A glycine, the one amino acid without a side chain, lies between an isoleucine and a lysine in a surface loop of the target, an LRAT domain-containing protein from Acinetobacter. That loop and the neighbouring strands and helices form the site for a 67-residue minibinder.

Target sequence: MVDGFINSTIKDLVKPKVGSIVHCGLLMNQIEHSGIYIGHNKIVHLDGSGRIEIVSPKKFLDRLDGMNLATNIYVSCRNGKAVASKAAAERAKLKIGKIVNYSVYSNNCHMFVSGCLTGHFENKDNFFSSLEETVEKEIDMNEWRVWDLF

Starting binder: SLSADEDEFIEDIARAAYNSAKENGEDLPDFLGKGVTDFTDDTFRAFLARLRAQLEDDADADDDDDD

Backbone model:
């Protein structure tokens, strides 16, 4: 839900800050994919292949071989403004290129993002809802807003 | 293709990630898919070149329509 205290007749789009948490949803299963914005229109994420990689927003959205093309990217916000953790961005950058054993339940994209936020890469934030709680705690997020890509 | 600013940004990040792994005794990033265990100038250049190539392919998909 991307509503804050701002006018609901026009969605307020945002741009992420370095260290903002981002996610996109898979249309049919409500499976979310998450990552960390590191500036210069680039996101770091743990891809389903097990690779921690830098991608553009377009590539970030290109999940399931394009089956999810209608999805937006959402940015961690508080009261209509992007919130971020510079520490999370720095931890994410230092992991680029690593390959891990990807597992939907034990080593997935959400657990990577949580590790970047907290420094504890062996965590239990394997569902988006658990990651959301961590983001709320770590950077005082209270809403998600759509990234102004165009 | 990557702008000059983007290219410099990516090189700085790649250098930081590579050096951090070296200094901390962590596994060498195997972004290259070779299982490289050595931290040499050649492996850094290969890591950086692979990263740049991936991101240039991503950027090229958007650039064909520009005037």
């Amino acid at each position: 839900m991307v509503d804050g205290f701002i006018n609901s007749t026009i969605k307020d789009l945002v741009k992420p800050k370095v260290g903002s948490i981002v996610h996109c949803g898979l249309l049919m299963n409500q499976i979310e994919h998450s990552g960390i914005y590191i500036g210069h229109n680039k996101i770091v994420h743990l891809d389903g292949s097990g690779r921690i990689e830098i991608v553009s927003p377009k590539k970030f959205l290109d999940r399931l071989d394009g089956m999810n093309l209608a999805t937006n990217i959402y940015v961690s916000c508080r009261n209509g403004k992007a919130v971020a953790s510079k520490a999370a961005a720095e931890r994410a950058k230092l992991k680029i290129g690593k390959i891990v054993n990807y597992s939907v339940y034990s080593n997935n994209c959400h657990m990577f993002v949580s590790g970047c936020l907290t420094g504890h890469f062996e965590n239990k934030d394997n569902f988006f809802s658990s990651l959301e709680e961590t983001v709320e705690k770590e950077i005082d997020m209270n809403e998600w807003r759509v990234w102004d890509l165009f | 293709s990557l702008s000059a600013d983007e290219d410099e940004f990516i090189e700085d990040i790649a250098r930081a990630a590579y050096n951090s792994a070296k200094e901390n005794g962590e596994d060498l990033p195997d972004f290259l898919g070779k299982g490289v265990t050595d931290f040499t100038d050649d492996t850094f250049r290969a890591f950086l070149a692979r990263l740049r190539a991936q991101l240039e392919d991503d950027a090229d998909a958007d650039d064909d329509d520009d005037d």

All structures and changes in binding here are computed, and none has been checked by measurement. Each variant carries substitutions in the binder and is compared with the running best, initially the starting design.

Is Pro29→Thr with Asp58→Glu predicted to give a stronger binder, a weaker binder or no change?

Result: essentially no change, so neither is kept. The binder's loop residue Pro29 only grazes the target's Ile96, Gly97 and Lys98, and threonine makes no lasting contact. In the second helix, Glu58 preserves aspartate's hydrogen bonds to the target's Ser56 and its packing on Lys59, which may explain the tie.

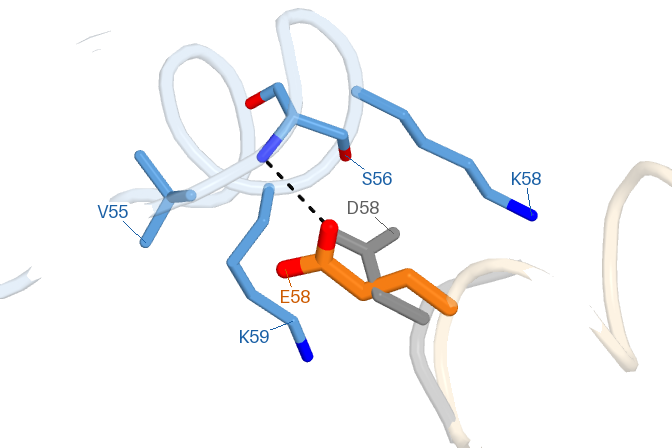
Asp58→Glu near the target's Ser56, Lys58 and Lys59, with the old side chain gray, the new one orange and target residues blue. Throughout, dashed lines are the polar contacts of just the one model drawn; only those that persist from model to model count as bonds in the text.

Does Glu26→Leu sacrifice predicted binding strength?

Result: yes, and Glu26 stays. This loop glutamate forms a salt bridge with the target's Lys98. Uncharged leucine cannot, a plausible cause, although the variant's placement on the target is too uncertain to inspect.

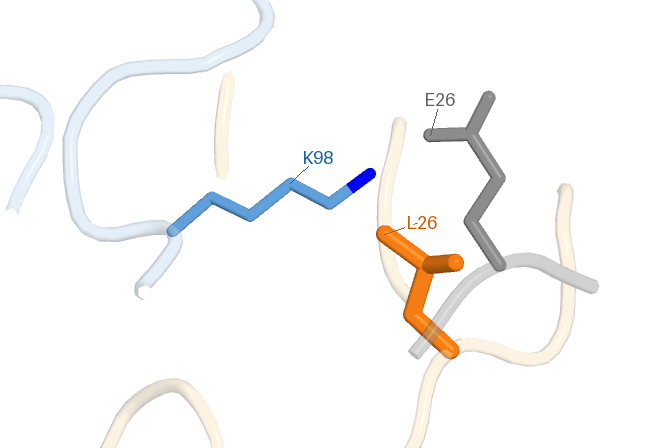
Glu26→Leu beside the target's Lys98.

Which tag suits the modelled Phe31→Glu variant: better, worse or tie?

Result: better, and it becomes the running best. The loop's Phe31 rests against the target's Arg51 and Gly97, whereas glutamate holds no steady contact. The contacts do not explain this gain.

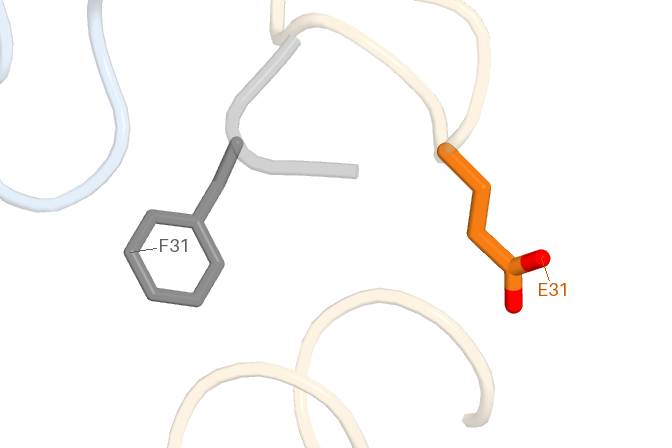
Phe31→Glu, with the old binder laid onto the new pose and no target residue near enough to draw.

Does Asp65→Glu leave the expected affinity intact?

Result: yes, it is about the same, and Asp65 remains. Neither acid engages the target persistently from this position in the binder's tail.

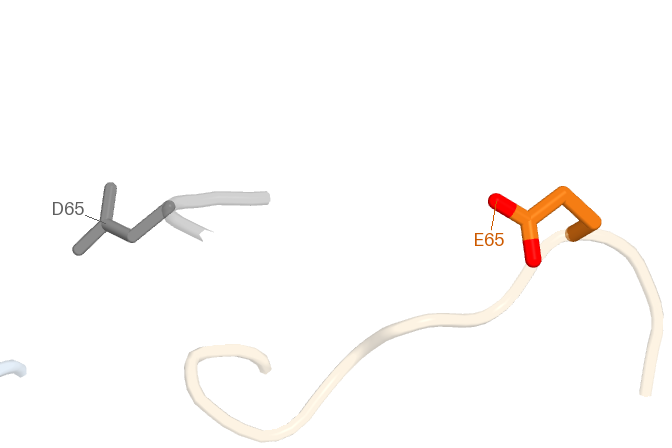
Asp65→Glu, with the old binder superimposed on the new pose and no target residue in range.

Does Ile13→Gln disrupt the modelled association with the target?

Result: yes, severely, so it is discarded. Ile13, in the first helix, lies against the target's Lys93, whose long hydrocarbon stem can suit a nonpolar partner. Polar glutamine may fit poorly there, but the variant yields no reliable pose.

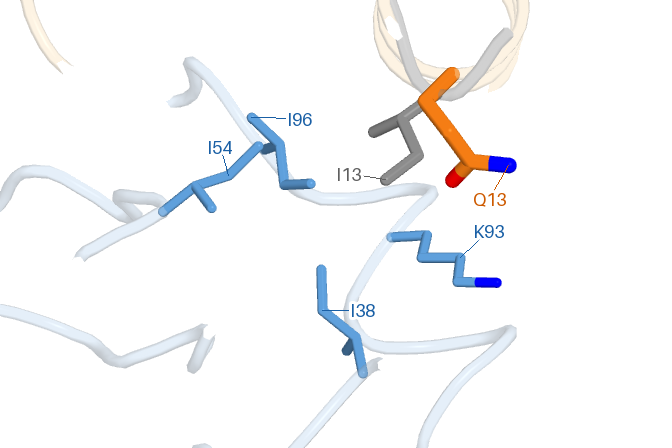
Ile13→Gln laid onto the earlier design's pose, among the target's Ile38, Ile54, Lys93 and Ile96.

Is Asp30→Met likely to strengthen binding?

Result: yes, likely, and Met30 joins Glu31 in the running best. Asp30 has no stable contact by this stage. Methionine packs against the target's Gly97, and their backbones form a hydrogen bond. Glycine leaves the main chain exposed, which may welcome a flexible, nonpolar neighbour.

Elsewhere, the binder's Pro29 shifts from the target's Ile99 to Gly97, and Glu31 reaches Ile99. The binder's Asp62 also gains a salt bridge with the target's Lys58, so the benefit may be spread out.

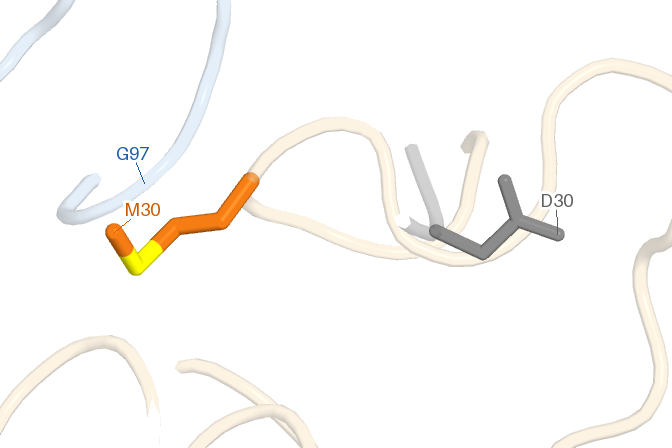
Asp30→Met beside the target's Gly97, with the old binder laid onto the new pose.

Where does Phe47→Gln fall in the predictions: stronger binder, weaker binder or no change?

Result: a much weaker binder, so Phe47 stays. From the second helix, its ring just brushes the target's Ile96 and Gly97. Glutamine loses that touch, and the binder's Ala61 loses a backbone hydrogen bond to the target's Lys58. So large an effect suggests that the ring also supports the binder's fold.

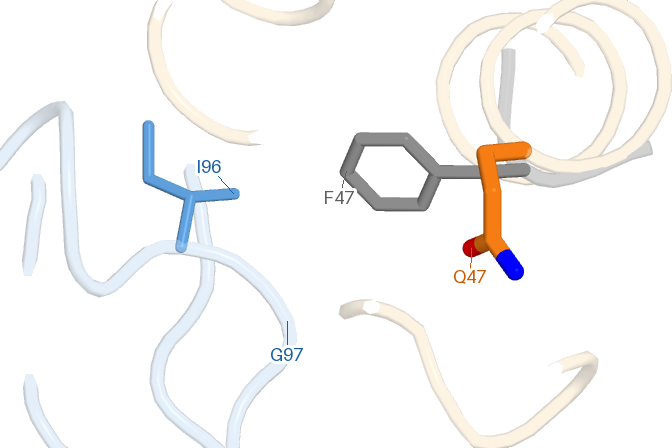
Phe47→Gln near the target's Ile96 and Gly97.

Does Ile13→Leu cost any predicted binding strength?

Result: yes, a great deal, and it is set aside. Leucine matches isoleucine in size and greasiness but branches farther from the backbone. No dependable pose emerges, hinting that packing against the target's Lys93 needs a particular shape as well as nonpolar character.

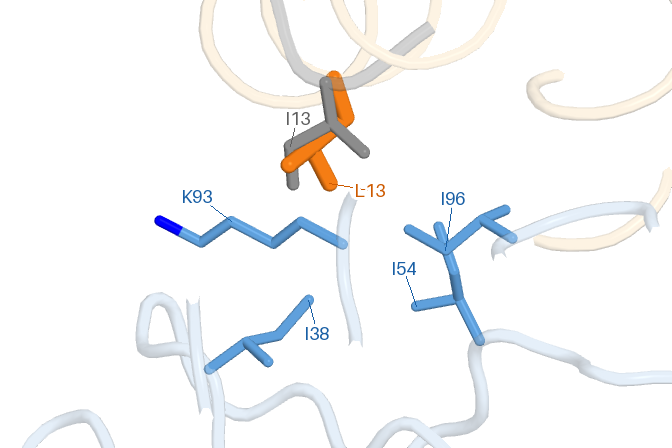
Ile13→Leu among the target's Ile38, Ile54, Lys93 and Ile96.

Does the Ala16→Leu variant come out better, worse or tied in the predictions?

Result: tied, and Ala16 remains. Both side chains merely skim the target's Leu94 from the first helix, so the added bulk apparently finds little to grip.

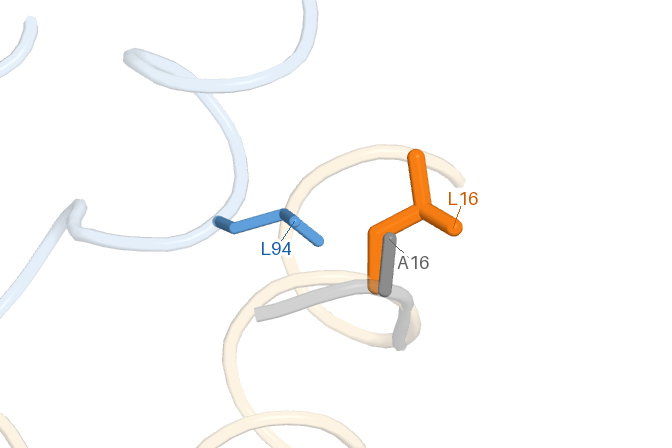
Ala16→Leu beside the target's Leu94.

Does the computed affinity survive Ile13→Tyr intact?

Result: no, it drops sharply, and Ile13 is retained. The model again cannot settle on a placement. A broad ring may crowd the spot beside the target's Lys93; together with glutamine and leucine, this points to a snug, shape-specific fit.

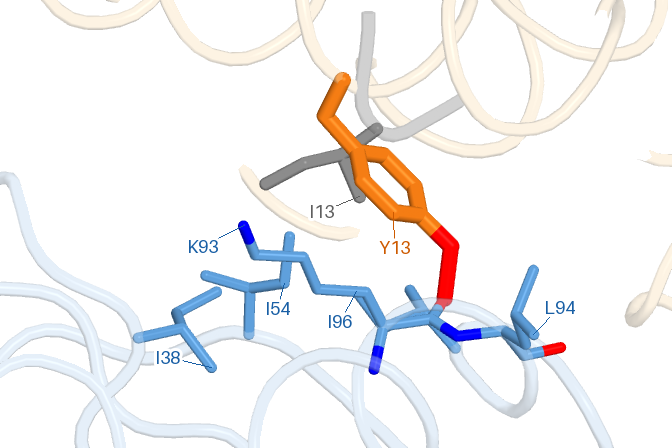
Ile13→Tyr among the target's Ile38, Ile54, Lys93, Leu94 and Ile96.

Is the predicted association disrupted by Leu51→Phe?

Result: yes, badly, so Leu51 stays. This second-helix leucine makes a hydrophobic contact with the target's Ile54. The larger, rigid ring may not fit, though there is no trustworthy pose to confirm it.

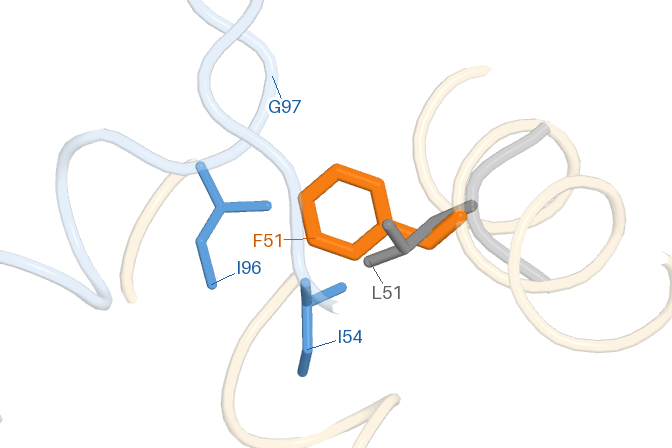
Leu51→Phe near the target's Ile54, Ile96 and Gly97.

Are Ala17→Tyr and Asp65→His together likely to strengthen binding?

Result: no, they probably weaken it greatly, and both are dropped. Ala17, in the first helix, nestles against the target's Leu94, while Asp65 has no regular partner. Crowding by tyrosine is a reasonable suspicion, but the pose is unresolved and neither substitution is tested alone.

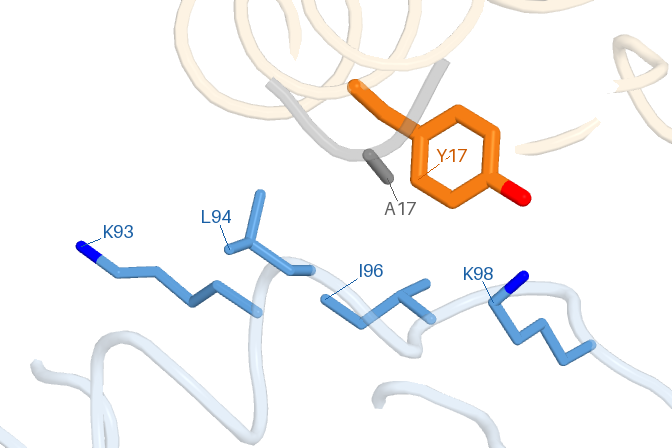
Ala17→Tyr near the target's Lys93, Leu94, Ile96 and Lys98.

Should Glu31→Phe be sorted as stronger, weaker or unchanged in predicted binding?

Result: stronger, so Phe31 returns to the running best. Glu31 by now forms a salt bridge with the target's Arg51 and touches Ile99; phenylalanine trades these for packing on Gly97. The binder's Ile13 gains the target's Ile54, while Glu26 packs against Lys98 and Asp27 hydrogen-bonds to it through backbone. The binder's Ala17 and Pro29 let go of Leu94 and Gly97, respectively.

Since the opposite swap also helps earlier, the preference here seems to depend on context, perhaps on having Met30 next door.

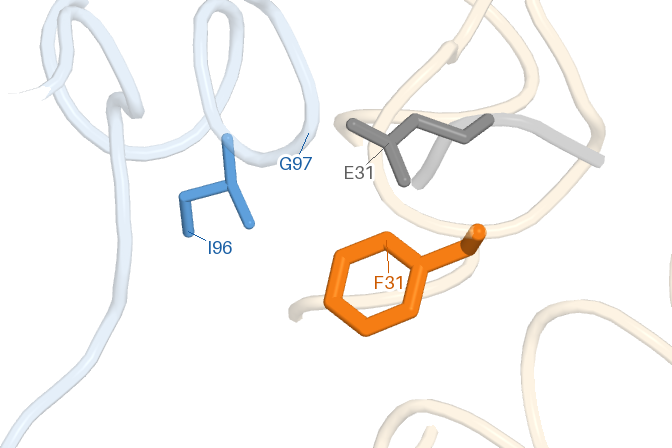
Glu31→Phe near the target's Ile96 and Gly97, with the old binder laid onto the new pose.

Does pairing Pro29→Glu with Gln54→Glu sacrifice modelled binding strength?

Result: yes, heavily, and neither is adopted. Gln54, in the binder's second helix, hydrogen-bonds to the backbone of the target's Ile54. Glutamate loses this bond and brings negative charge near the target's Glu53.

In the loop, Glu29 keeps proline's contact with the target's Ile99 and adds a backbone bond to Gly97, but both it and Asp27 lose hold of Lys98. Either charge repulsion or a looser loop could be responsible.

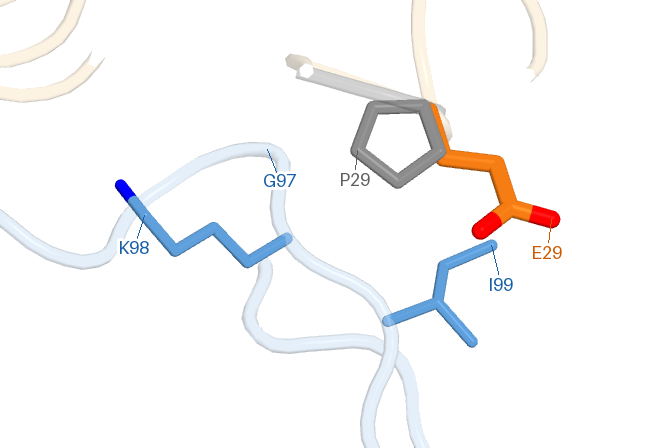
Pro29→Glu beside the target's Gly97, Lys98 and Ile99.

How would you tag the prediction for Asp27→Val: better, worse or tie?

Result: far worse, so Asp27 stays. Its backbone hydrogen bond with the target's Lys98 disappears, and the binder's Met30 detaches from Gly97 and Ile99. Aspartate often stabilizes turns, so branched valine may reshape the whole loop.

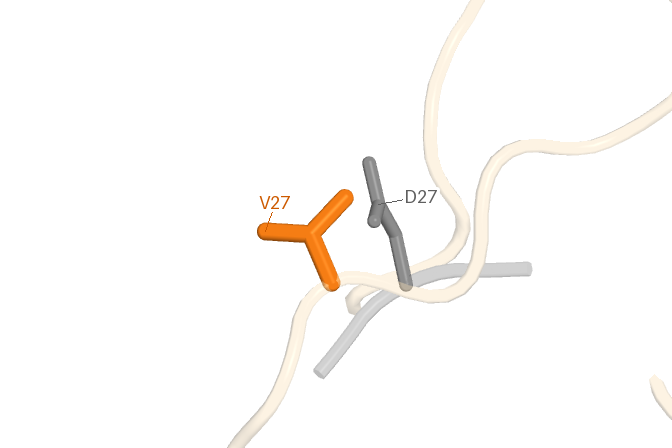
Asp27→Val, with no target residue close enough to draw.

Does Phe39→Tyr with Leu55→Val leave the predicted affinity intact?

Result: it actually increases, and both enter the running best. Neither ring at loop position 39 holds on to the target. In the second helix, Leu55 packs against the target's Lys42 and Ile54, while the smaller valine only grazes Lys42. These contacts do not account for the gain, and neither substitution can be credited alone.

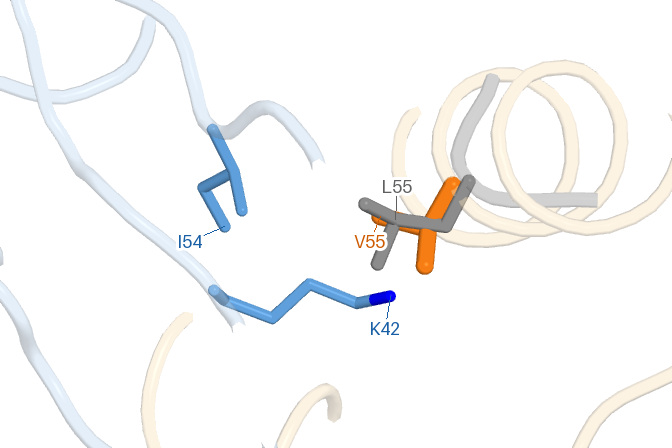
Leu55→Val near the target's Lys42 and Ile54.

Does Phe9→Leu disrupt the computed association?

Result: no, it is about the same, and Phe9 is kept. From the first helix, the ring spans the target's Ile38, Gly39, His40 and Lys42. Leucine retains only His40, but new packing may compensate: the binder's Asp5 and Glu6 reach His40, and Ile13 reaches Ile96.

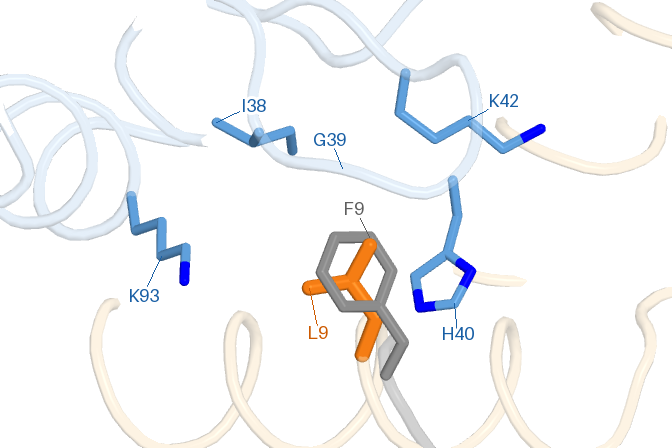
Phe9→Leu beside the target's Ile38, Gly39, His40, Lys42 and Lys93.

The best design overall carries Asp30→Met, Phe39→Tyr and Leu55→Val. It is predicted to bind far better than the starting design, with a confidently modelled interface.

Final binder: SLSADEDEFIEDIARAAYNSAKENGEDLPMFLGKGVTDYTDDTFRAFLARLRAQVEDDADADDDDDD

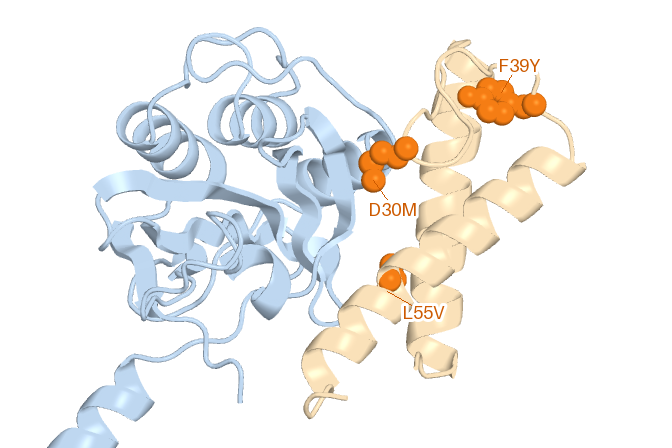
The final complex, with the target pale blue, the binder pale orange and side chains that differ from the start as orange spheres.

The predictions favor a binder loop that follows the target's Gly97, Lys98 and Ile99. It works best with an acid at 26 to pair with Lys98, aspartate at 27, and methionine at 30, with phenylalanine beside it at 31.

On the binder's helices, they favor isoleucine at 13 against the target's Ile54 and Lys93, phenylalanine at 47 and leucine at 51. Position 9 accepts phenylalanine or leucine near the target's His40. The binder's Gln54 and Asp58 supply hydrogen bonds to the target's Ile54 backbone and Ser56, respectively, and Tyr39 with Val55 is favored as a pair.

They argue against replacing Ile13, even with leucine, and against a ring at 51, glutamine at 47, or the nonpolar swaps at 26 and 27. Bulk at 17 and negative charge near the target's Glu53 also look risky, though each is seen only alongside another substitution.